# Editing a nanobody against a GSKIP domain-containing protein

The target was a GSKIP domain-containing protein from Cicadellidae, possibly a single domain of it: MEEDQDWDAEAVAVIKDIEPHVKDIRVSSVVPASEGICLNITTLEGQDLCVLLGPSGFSLIGNVHDNVSLDKTNQVFYETPYAFLSSVSPSYVQSFGNLLIKKLNELKESNLNELNEHE

The starting nanobody, numbered sequentially rather than by an antibody scheme, was: EVQLVESGGGLVQPGGSLRLSCAASGFTDDDGTMSWVRQAPGKGLEWVATIYNVYLFTDYVDSVKGRFTISRDNAKKSLYLQMNSLRAEDTAVYYCARSDLSPYMIGYRGQGTLVTVSS

Predicted starting complex, target first:
């Protein structure tokens, strides 16, 4: 049943995950031709992108918000939003490295077992 | 139980090479991003290199580009750092770390392996 794939809920989760490492991310007005949901992203560099989140992962579909401007060249699918952003946004990579160091320092200084809430 | 165990450190002369290894256990095999970080004597943690699971995409801090190569072998659940053209400023304890950039971003790291670059 289509109800098992709640793309709106998936989009909310993805937005929460990558929001700290981009200038903006939100659901796009583009309705995909196939299963999935489209997102608008503005990278830390200021680049506007439109991406498809679907069963095969993430793929770039446009170089502006709310627009399918890219065609069937060699389409690349990314399993995670992190892999996608790392391929298109060098500042995302630096933001990731800084956050990793911050988190590792927090584990060293205090309640190491408490920082992994889901454990 | 999640564990990361680093090895391969030692004393090496400037210009020399070392290969660090990190054995990972207790993770599901579709693992997140793996990184090397280091801590020089009397200094804070510094991010060195990251390799992503998807397409084995890699990034490095500028000071090691062209000298260090990060790699992973998912069948052996191992992470490697090939360090060439070593310099005195590379002297540090090197830690293997695992992370992902989700709300559950957690820093798993081992006890470290010491690399000393000295005449």
């Amino acid at each position: 049943m289509e109800e098992d794939q709640d793309w709106d809920a998936e989009a909310v989760a993805v937005i929460k995950d990558i929001e700290p490492h981009v200038k903006d991310i939100r659901v796009s007005s583009v309705v995909p031709a196939s299963e999935g949901i489209c997102l608008n992203i503005t990278t830390l560099e200021g680049q506007d992108l439109c991406v498809l989140l679907g069963p095969s992962g993430f793929s770039l579909i446009g170089n502006v918000h709310d627009n399918v401007s890219l065609d069937k060249t060699n389409q690349v699918f990314y399993e995670t939003p992190y892999a996608f952003l790392s391929s298109v946004s060098p500042s995302y990579v630096q933001s990731f490295g800084n956050l990793l160091i911050k988190k590792l320092n927090e584990l060293k200084e205090s309640n190491l077992n408490e920082l992994n809430e889901h454990e | 139980e999640v564990q990361l165990v680093e090895s391969g450190g030692g004393l090496v002369q400037p210009g020399g090479s070392l290969r660090l290894s990190c054995a990972a256990s207790g993770f599901t095999d579709d693992d997140g991003t793996m990184s090397w970080v280091r801590q020089a004597p009397g200094k804070g943690l510094e991010w060195v290199a990251t390799i992503y699971n998807v397409y084995l995409f890699t990034d490095y801090v500028d000071s090691v580009k062209g000298r260090f190569t990060i790699s992973r072998d998912n069948a052996k659940k191992s992470l490697y750092l090939q360090m060439n053209s070593l310099r005195a400023e590379d002297t540090a304890v090197y830690y293997c770390a695992r992370s992902d950039l989700s709300p559950y971003m957690i820093g798993y790291r081992g006890q470290g392996t010491l690399v000393t670059v000295s005449s």

Every structure and binding outcome here came from computation, not from experiment.

## CDR1 and CDR3 at the target's helices

The first step was T33→H in CDR1, and the predicted affinity improved. The starting nanobody had no reliable placement on the target, whereas this variant settled with H33 against target Y82 and F96. A flat imidazole ring probably met these aromatic side chains better than a short threonine could. The variant became the incumbent, the design on which further edits were made.

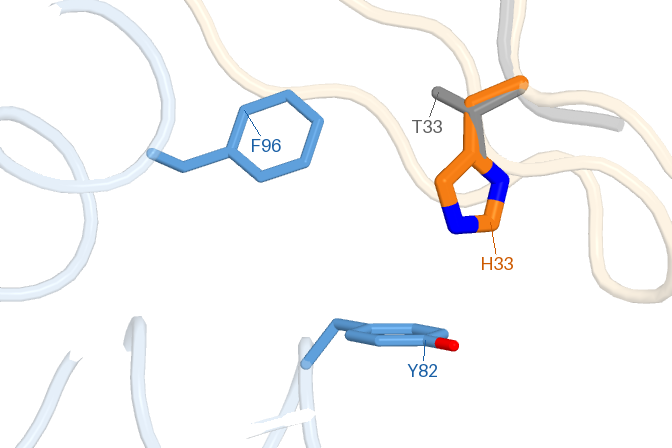
T33→H near target Y82 and F96, with the old binder laid onto the new pose, the old side chain gray, the new one orange and target residues blue. Here and below, any dashes link polar atoms that lie close in one sampled model; the text goes by what most predictions agree on, which may be fewer bonds.

Relative to the incumbent, G107→L in CDR3 gave a roughly equivalent predicted binder. The glycine had only grazed target L104 and L107, while the leucine lay against target L100, K103 and L104. That extra contact with the helix brought no clear benefit by itself, and the incumbent stayed as it was.

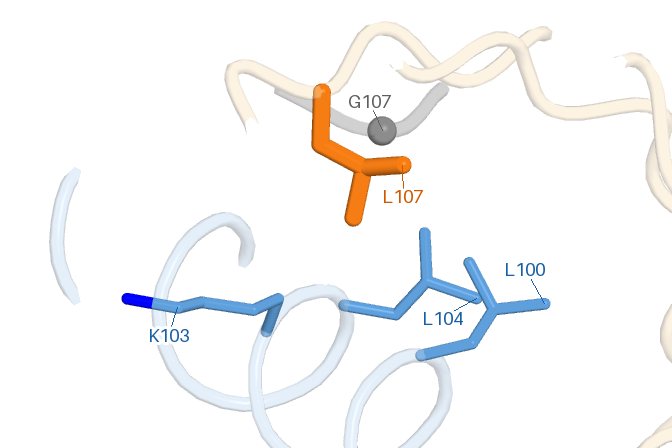
G107→L beside target L100, K103 and L104.

## CDR2 and its neighbours around target Y82 and F96

For Y52→M in CDR2 with M105→Y in CDR3, the computed change in binding was a decrease. In the incumbent, binder Y52 rested on target Y82, and binder M105 on target F96, L99 and L100. The variant could not be placed with confidence, so its contacts were unknown. Either removing a ring at the first site or forcing one into the second may have spoiled the fit.

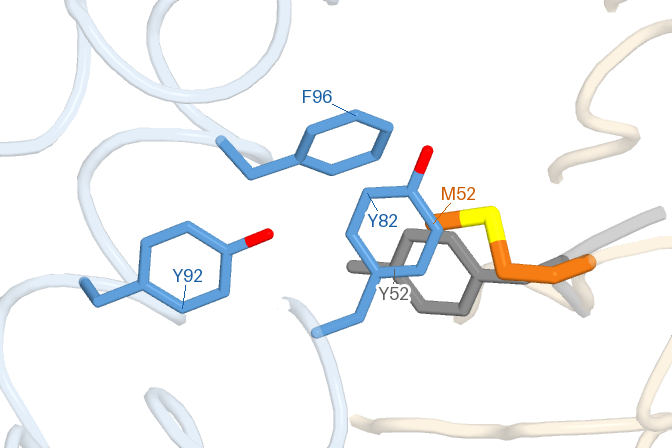
Y52→M near target Y82, Y92 and F96, with the variant laid onto the earlier pose.

For the variant combining H33→T, Y52→F and M105→E, the predicted affinity declined. No dependable pose remained. Undoing the first edit removed the ring that had met target Y82 and F96, which might have been enough to explain the loss. But binder position 52 also lost its hydroxyl, and position 105 gained a charge where methionine had faced hydrophobic residues.

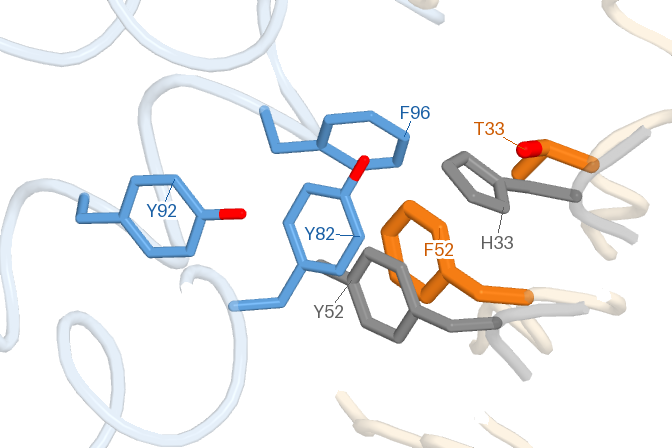
Y52→F and H33→T with target Y82, Y92 and F96.

Compared with the incumbent, T50→V and Y52→E, both in CDR2, made a poorer predicted binder. Binder T50 had touched target F96, with binder Y52 on target Y82, and the variant's placement was uncertain. Valine is close to threonine in shape, so exchanging an aromatic ring for a carboxylate looked the likelier cause, though the edits were not separated.

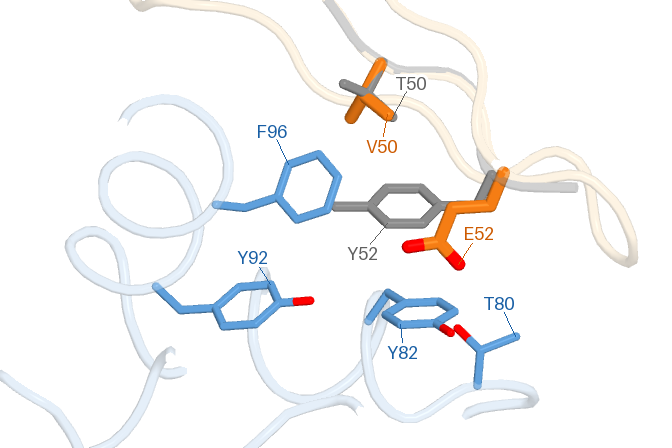
Y52→E and T50→V, overlaid on the earlier pose, with target T80, Y82, Y92 and F96.

Pairing S35→R in CDR1 with Y55→W in CDR2 produced a large decrease in computed binding. Binder S35 had sat just within reach of target F96 and L100, and binder Y55 had leaned on target loop residues E79 and T80. With no trustworthy new pose, one could only infer that arginine was too long and charged for its hydrophobic surroundings, or that tryptophan fitted the loop poorly.

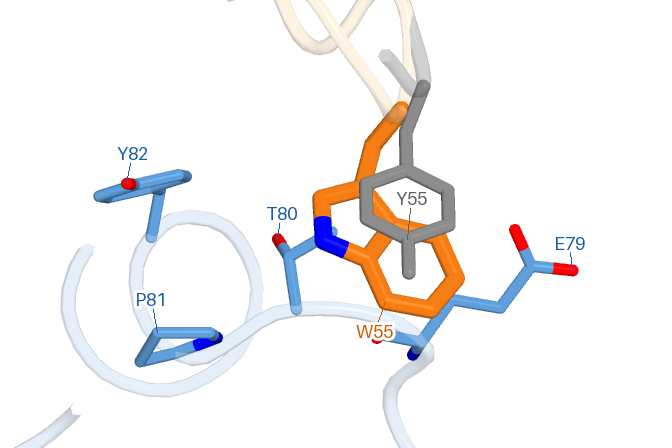
Y55→W, overlaid on the earlier pose, with target E79, T80, P81 and Y82.

With T50→L in CDR2 and S99→K in CDR3, the predicted affinity fell steeply. Both original residues were small: binder T50 lay against target F96, and binder S99 brushed target F96 and L100. The variant found no convincing position. The larger side chains may have crowded this patch, and burying a lysine's charge there would probably have been costly.

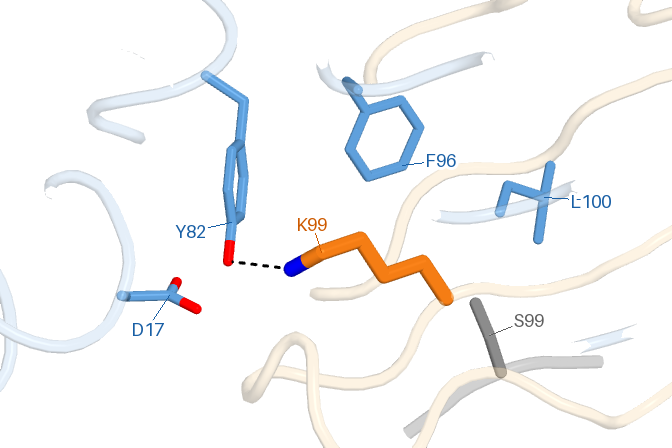
S99→K with target D17, Y82, F96 and L100.

The next step combined Y52→A, Y55→H and P103→D, and the nanobody was predicted to bind less well than the incumbent. The two CDR2 tyrosines had covered target Y82, E79 and T80, while the CDR3 proline met target K16. An aspartate might in principle have paired with that lysine, but no reliable pose emerged to show it. Lost aromatic surface or a looser CDR3 could each have contributed.

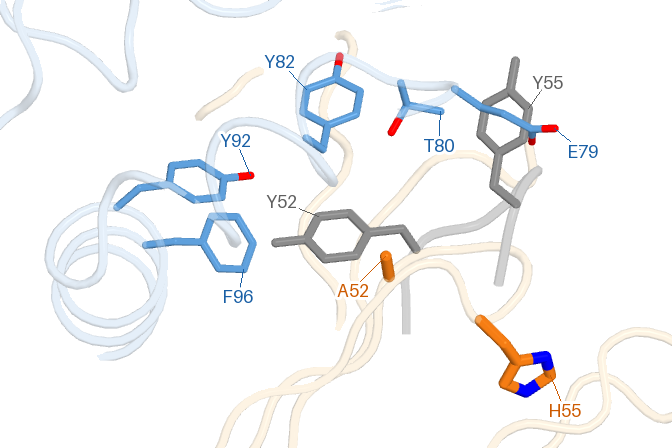
Y52→A and Y55→H with target E79, T80, Y82, Y92 and F96.

The computed effect of Y52→M with A97→L was a decrease in binding. Binder A97, at the base of CDR3, had made only glancing contact with target L104, and the variant's pose was unresolved. Every replacement of binder Y52 had now accompanied a loss. That suggested its ring and hydroxyl suited the site by target Y82, although it was never edited alone.

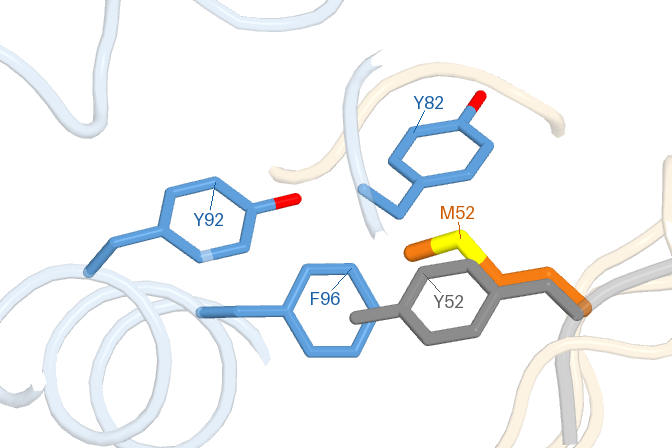
Y52→M in this variant, laid onto the earlier pose, with target Y82, Y92 and F96.

For the S35→T, D59→G and Y108→K variant, the modelled affinity declined. Binder D59 in CDR2 had hydrogen-bonded to target S86 and rested against target V93. Binder S35 had only skimmed target F96 and L100, as binder Y108 had target L104. The variant could not be positioned reliably. Removal of the aspartate side chain was the most obvious loss, though not a proven cause, and the incumbent still carried T33→H alone.

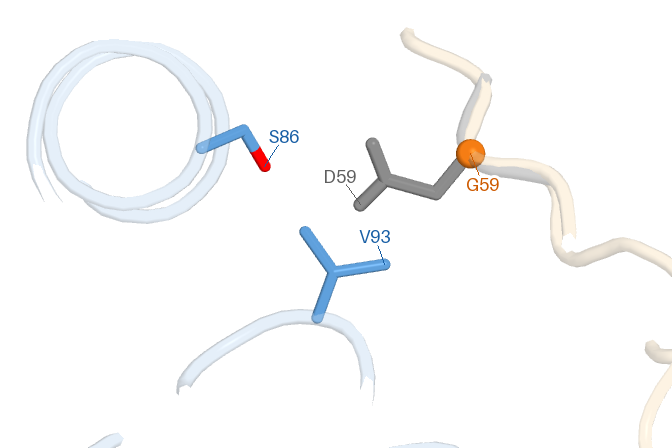
D59→G, overlaid on the earlier pose, with target S86 and V93.

## CDR3 along the leucine-rich helix

Relative to the incumbent, S102→A with G107→L made the nanobody a better predicted binder. Binder S102 had lacked a steady partner, whereas the alanine lightly touched target K16 and D17. The new leucine lay along target L100, K103, L104 and L107. Since G107→L alone had changed little, the alanine appeared to supply the difference, either by itself or in concert with the leucine. Both CDR3 edits were carried forward.

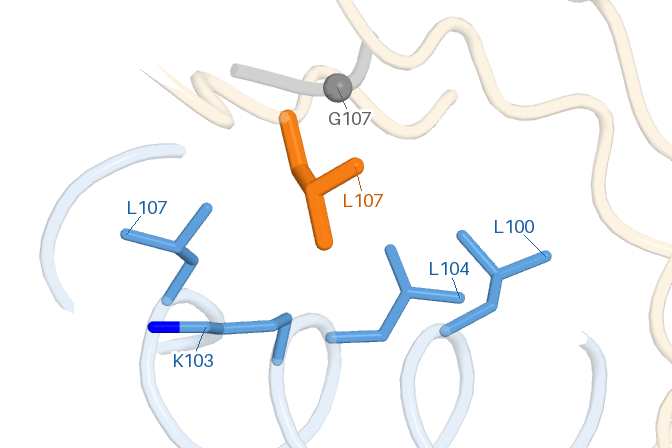
G107→L with target L100, K103, L104 and L107.

For the single edit L107→E, the computed change in binding was a decrease. The binder's leucine had sat among three target leucines and target K103, and with glutamate the pose became uncertain. A salt bridge to the lysine was conceivable, but the cost of putting a carboxylate on a mostly hydrophobic face probably outweighed any such attraction.

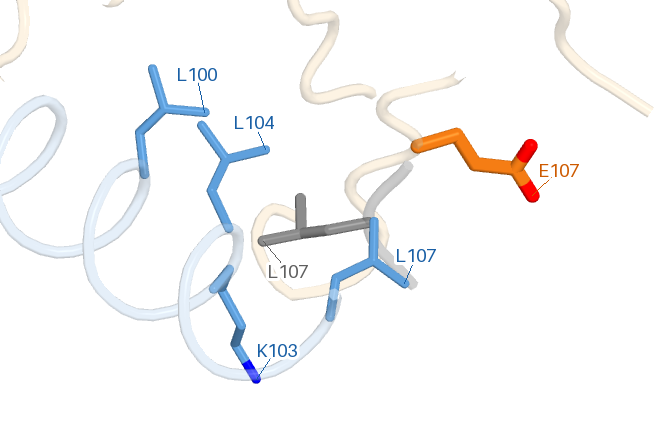
Binder L107→E with target L100, K103, L104 and L107.

For the H33→F and L107→Y variant, the predicted affinity dropped. Binder H33 had been lodged against target Y82 and F96, and binder L107 against the helix, but the variant had no well-defined placement. Phenylalanine lacks histidine's polar nitrogens, and tyrosine is bulkier than leucine, so either site may have needed something more specific than a large ring.

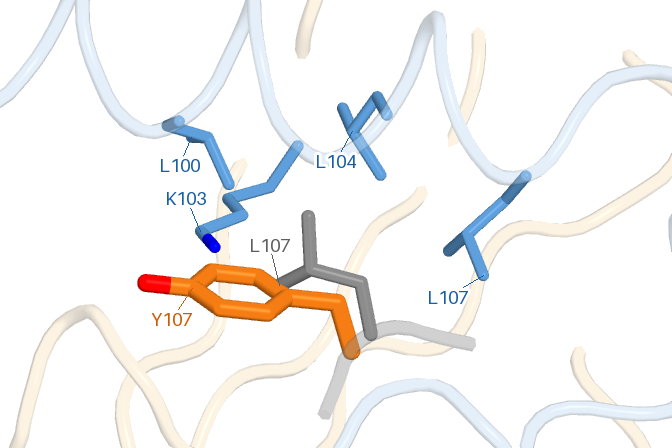
Binder L107→Y with target L100, K103, L104 and L107.

Together, S35→K in CDR1 and I106→L in CDR3 made a far poorer predicted binder than the incumbent. The serine had bordered target F96 and L100, and the isoleucine had contacted target H118. No credible pose survived. Leucine was the conservative exchange, whereas lysine echoed the earlier arginine, hinting that binder position 35 could not accommodate a long, positive side chain.

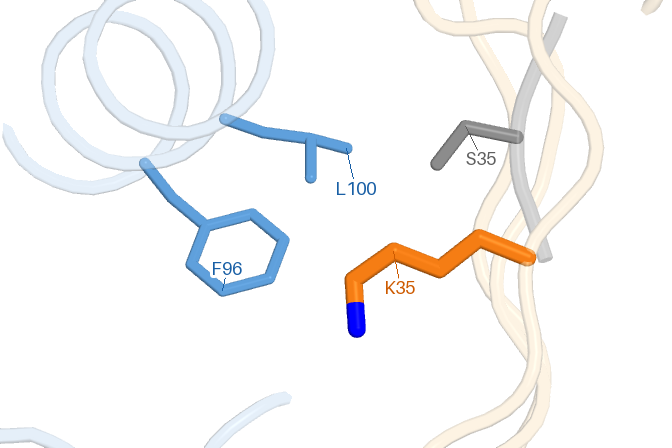
S35→K with target F96 and L100.

## CDR1 and CDR2 near target residues 80 to 86

The combination of V54→D, F57→H and I106→H brought a large increase in computed binding. In CDR2, V54 had made no lasting contact, but D54 touched target T80 and hydrogen-bonded to it. Binder H57 kept the phenylalanine's packing against target Y82 and A83, and turned its contact with target S86 into a hydrogen bond. In CDR3, H106 gave up the contact with target H118.

The pose also shifted. Binder Q39 gained a hydrogen bond to target K108, binder Y52 gained one to target Y92, and binder A102 settled onto target D17. Polar side chains plausibly suited the hydroxyls of target T80 and S86, but no single edit could be credited. All three entered the incumbent.

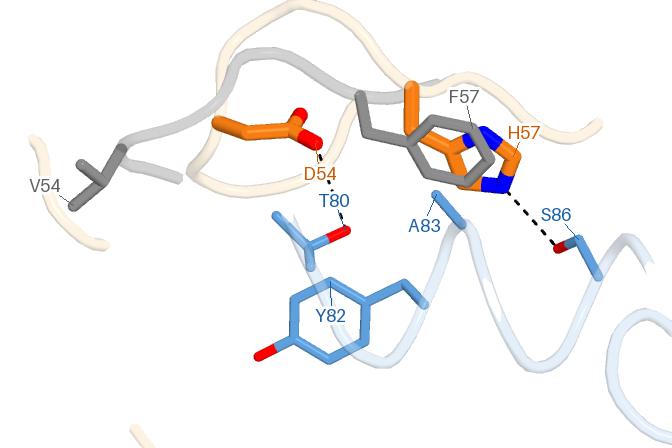
F57→H and V54→D with target T80, Y82, A83 and S86.

For the M34→H variant in CDR1, the predicted affinity declined. Neither residue made consistent contact with the target, so the contacts did not explain the result. This position usually points into a nanobody's core, where histidine might have disturbed the support for the neighbouring H33.

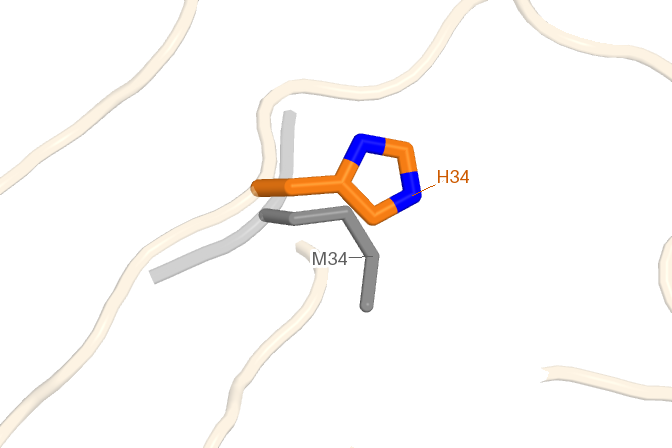
M34→H, with no target residue near enough to be drawn.

## The hydrophobic face around target F96 and L100

Against the incumbent, N53→M, L56→D and Y104→L gave a weaker predicted binder. In CDR3, the tyrosine had reached only target L99, while the leucine met target F96, L99, L100 and K103. In CDR2, the faint contacts of N53 with target Y82 and of L56 with target E79 disappeared. The contacts alone did not account for the decline; the CDR2 edits may have altered that loop's shape.

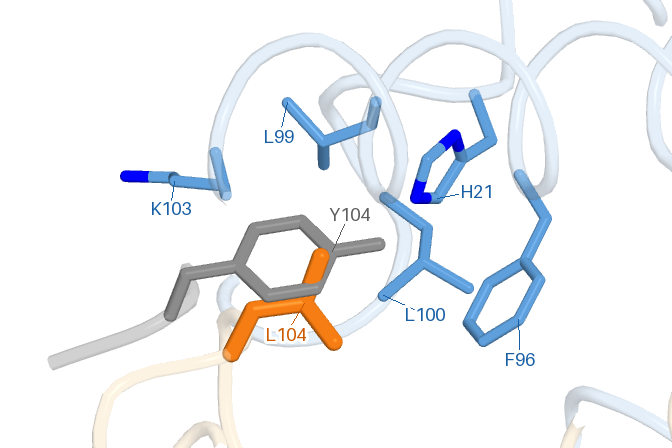
Y104→L with target H21, F96, L99, L100 and K103.

For T50→I with L107→S, the computed change in binding was a large decrease. The isoleucine still lay on target F96, but the serine lost the leucine's hold on target K103, L104 and L107. The hydrogen bond from binder Y52 to target Y92 also vanished. Uncovering the helix probably hurt, and the bulkier residue at binder position 50 may have displaced its CDR2 neighbours.

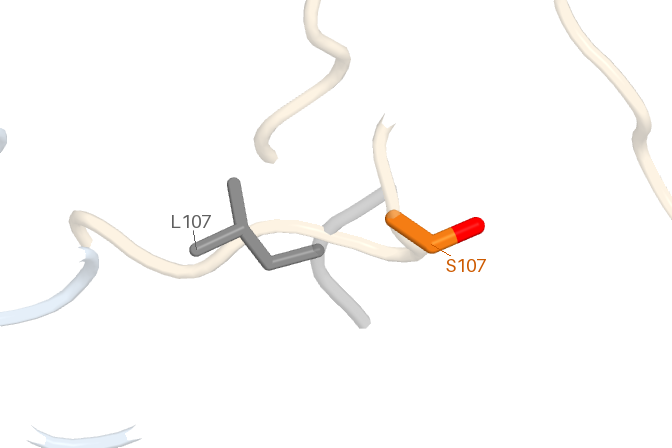
Binder L107→S, with the old binder laid onto the new pose and no target residue near enough to be drawn.

With L101→G and Y104→M in CDR3, the predicted affinity improved greatly. Binder position 101 had no stable target contact before or after. The methionine spread over target F96, L99 and L100, where tyrosine had met only L99, and binder P103 gained contacts with target D17 and P20. Leucine at binder position 104 had reached the same patch in a losing variant, so coverage alone was no guarantee. Methionine's flexibility, a loop freed by glycine, or both may have helped, and both edits were kept.

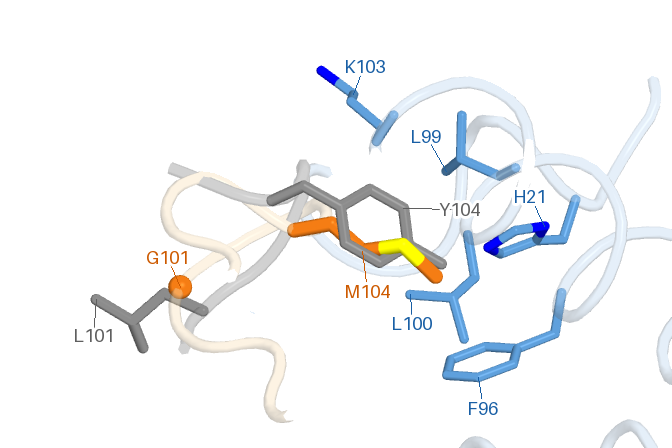
Y104→M and L101→G with target H21, F96, L99, L100 and K103.

## The whole interface

That step gave the best design overall: EVQLVESGGGLVQPGGSLRLSCAASGFTDDDGHMSWVRQAPGKGLEWVATIYNDYLHTDYVDSVKGRFTISRDNAKKSLYLQMNSLRAEDTAVYYCARSDGAPMMHLYRGQGTLVTVSS

It carried T33→H, V54→D, F57→H, L101→G, S102→A, Y104→M, I106→H and G107→L. Its interface was modelled with confidence, and it was predicted to bind far better than the starting nanobody.

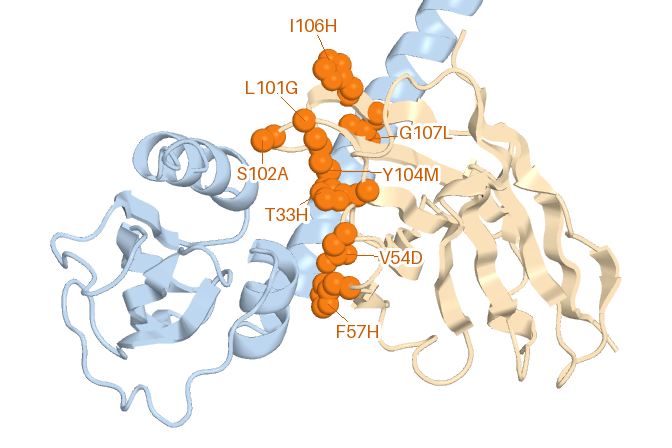
The final complex, with the target pale blue, the binder pale orange and the side chains that differ from the start as orange spheres.

At target Y82 and F96, the predictions favored rings that could also form hydrogen bonds. In the final model, binder H33 and Y52 both lay against this pair, with H33 bonding to target Y82 and Y52 to target Y92, while the small binder T50 also met target F96. H33 had the cleanest support, having improved predicted binding as a lone edit. Nearby, polar CDR2 side chains were favored: D54 rested on target T80, though without its earlier hydrogen bond, and H57 and D59 both bonded to target S86.

Along the target's leucine-rich helix, the predictions favored nonaromatic hydrophobic side chains, with binder M104 over target F96, L99 and L100, and binder L107 over target L100, K103 and L104. The unedited framework extended this surface, as binder V37, L45, W47 and R109 between them covered target V93, G97, I101 and L104, and binder Q39 bonded to target K108. A compact G101, A102 and P103 stretch in CDR3 suited the approach to target K16, D17 and P20.

The predictions disfavored glutamate at binder position 107 and histidine at 34, each tested alone. On the weaker evidence of combined edits, they also argued against long positive side chains at binder positions 35 and 99, larger ones at 50, serine or tyrosine at 107, and the replacement of H33, Y52, Y55, D59 or M105.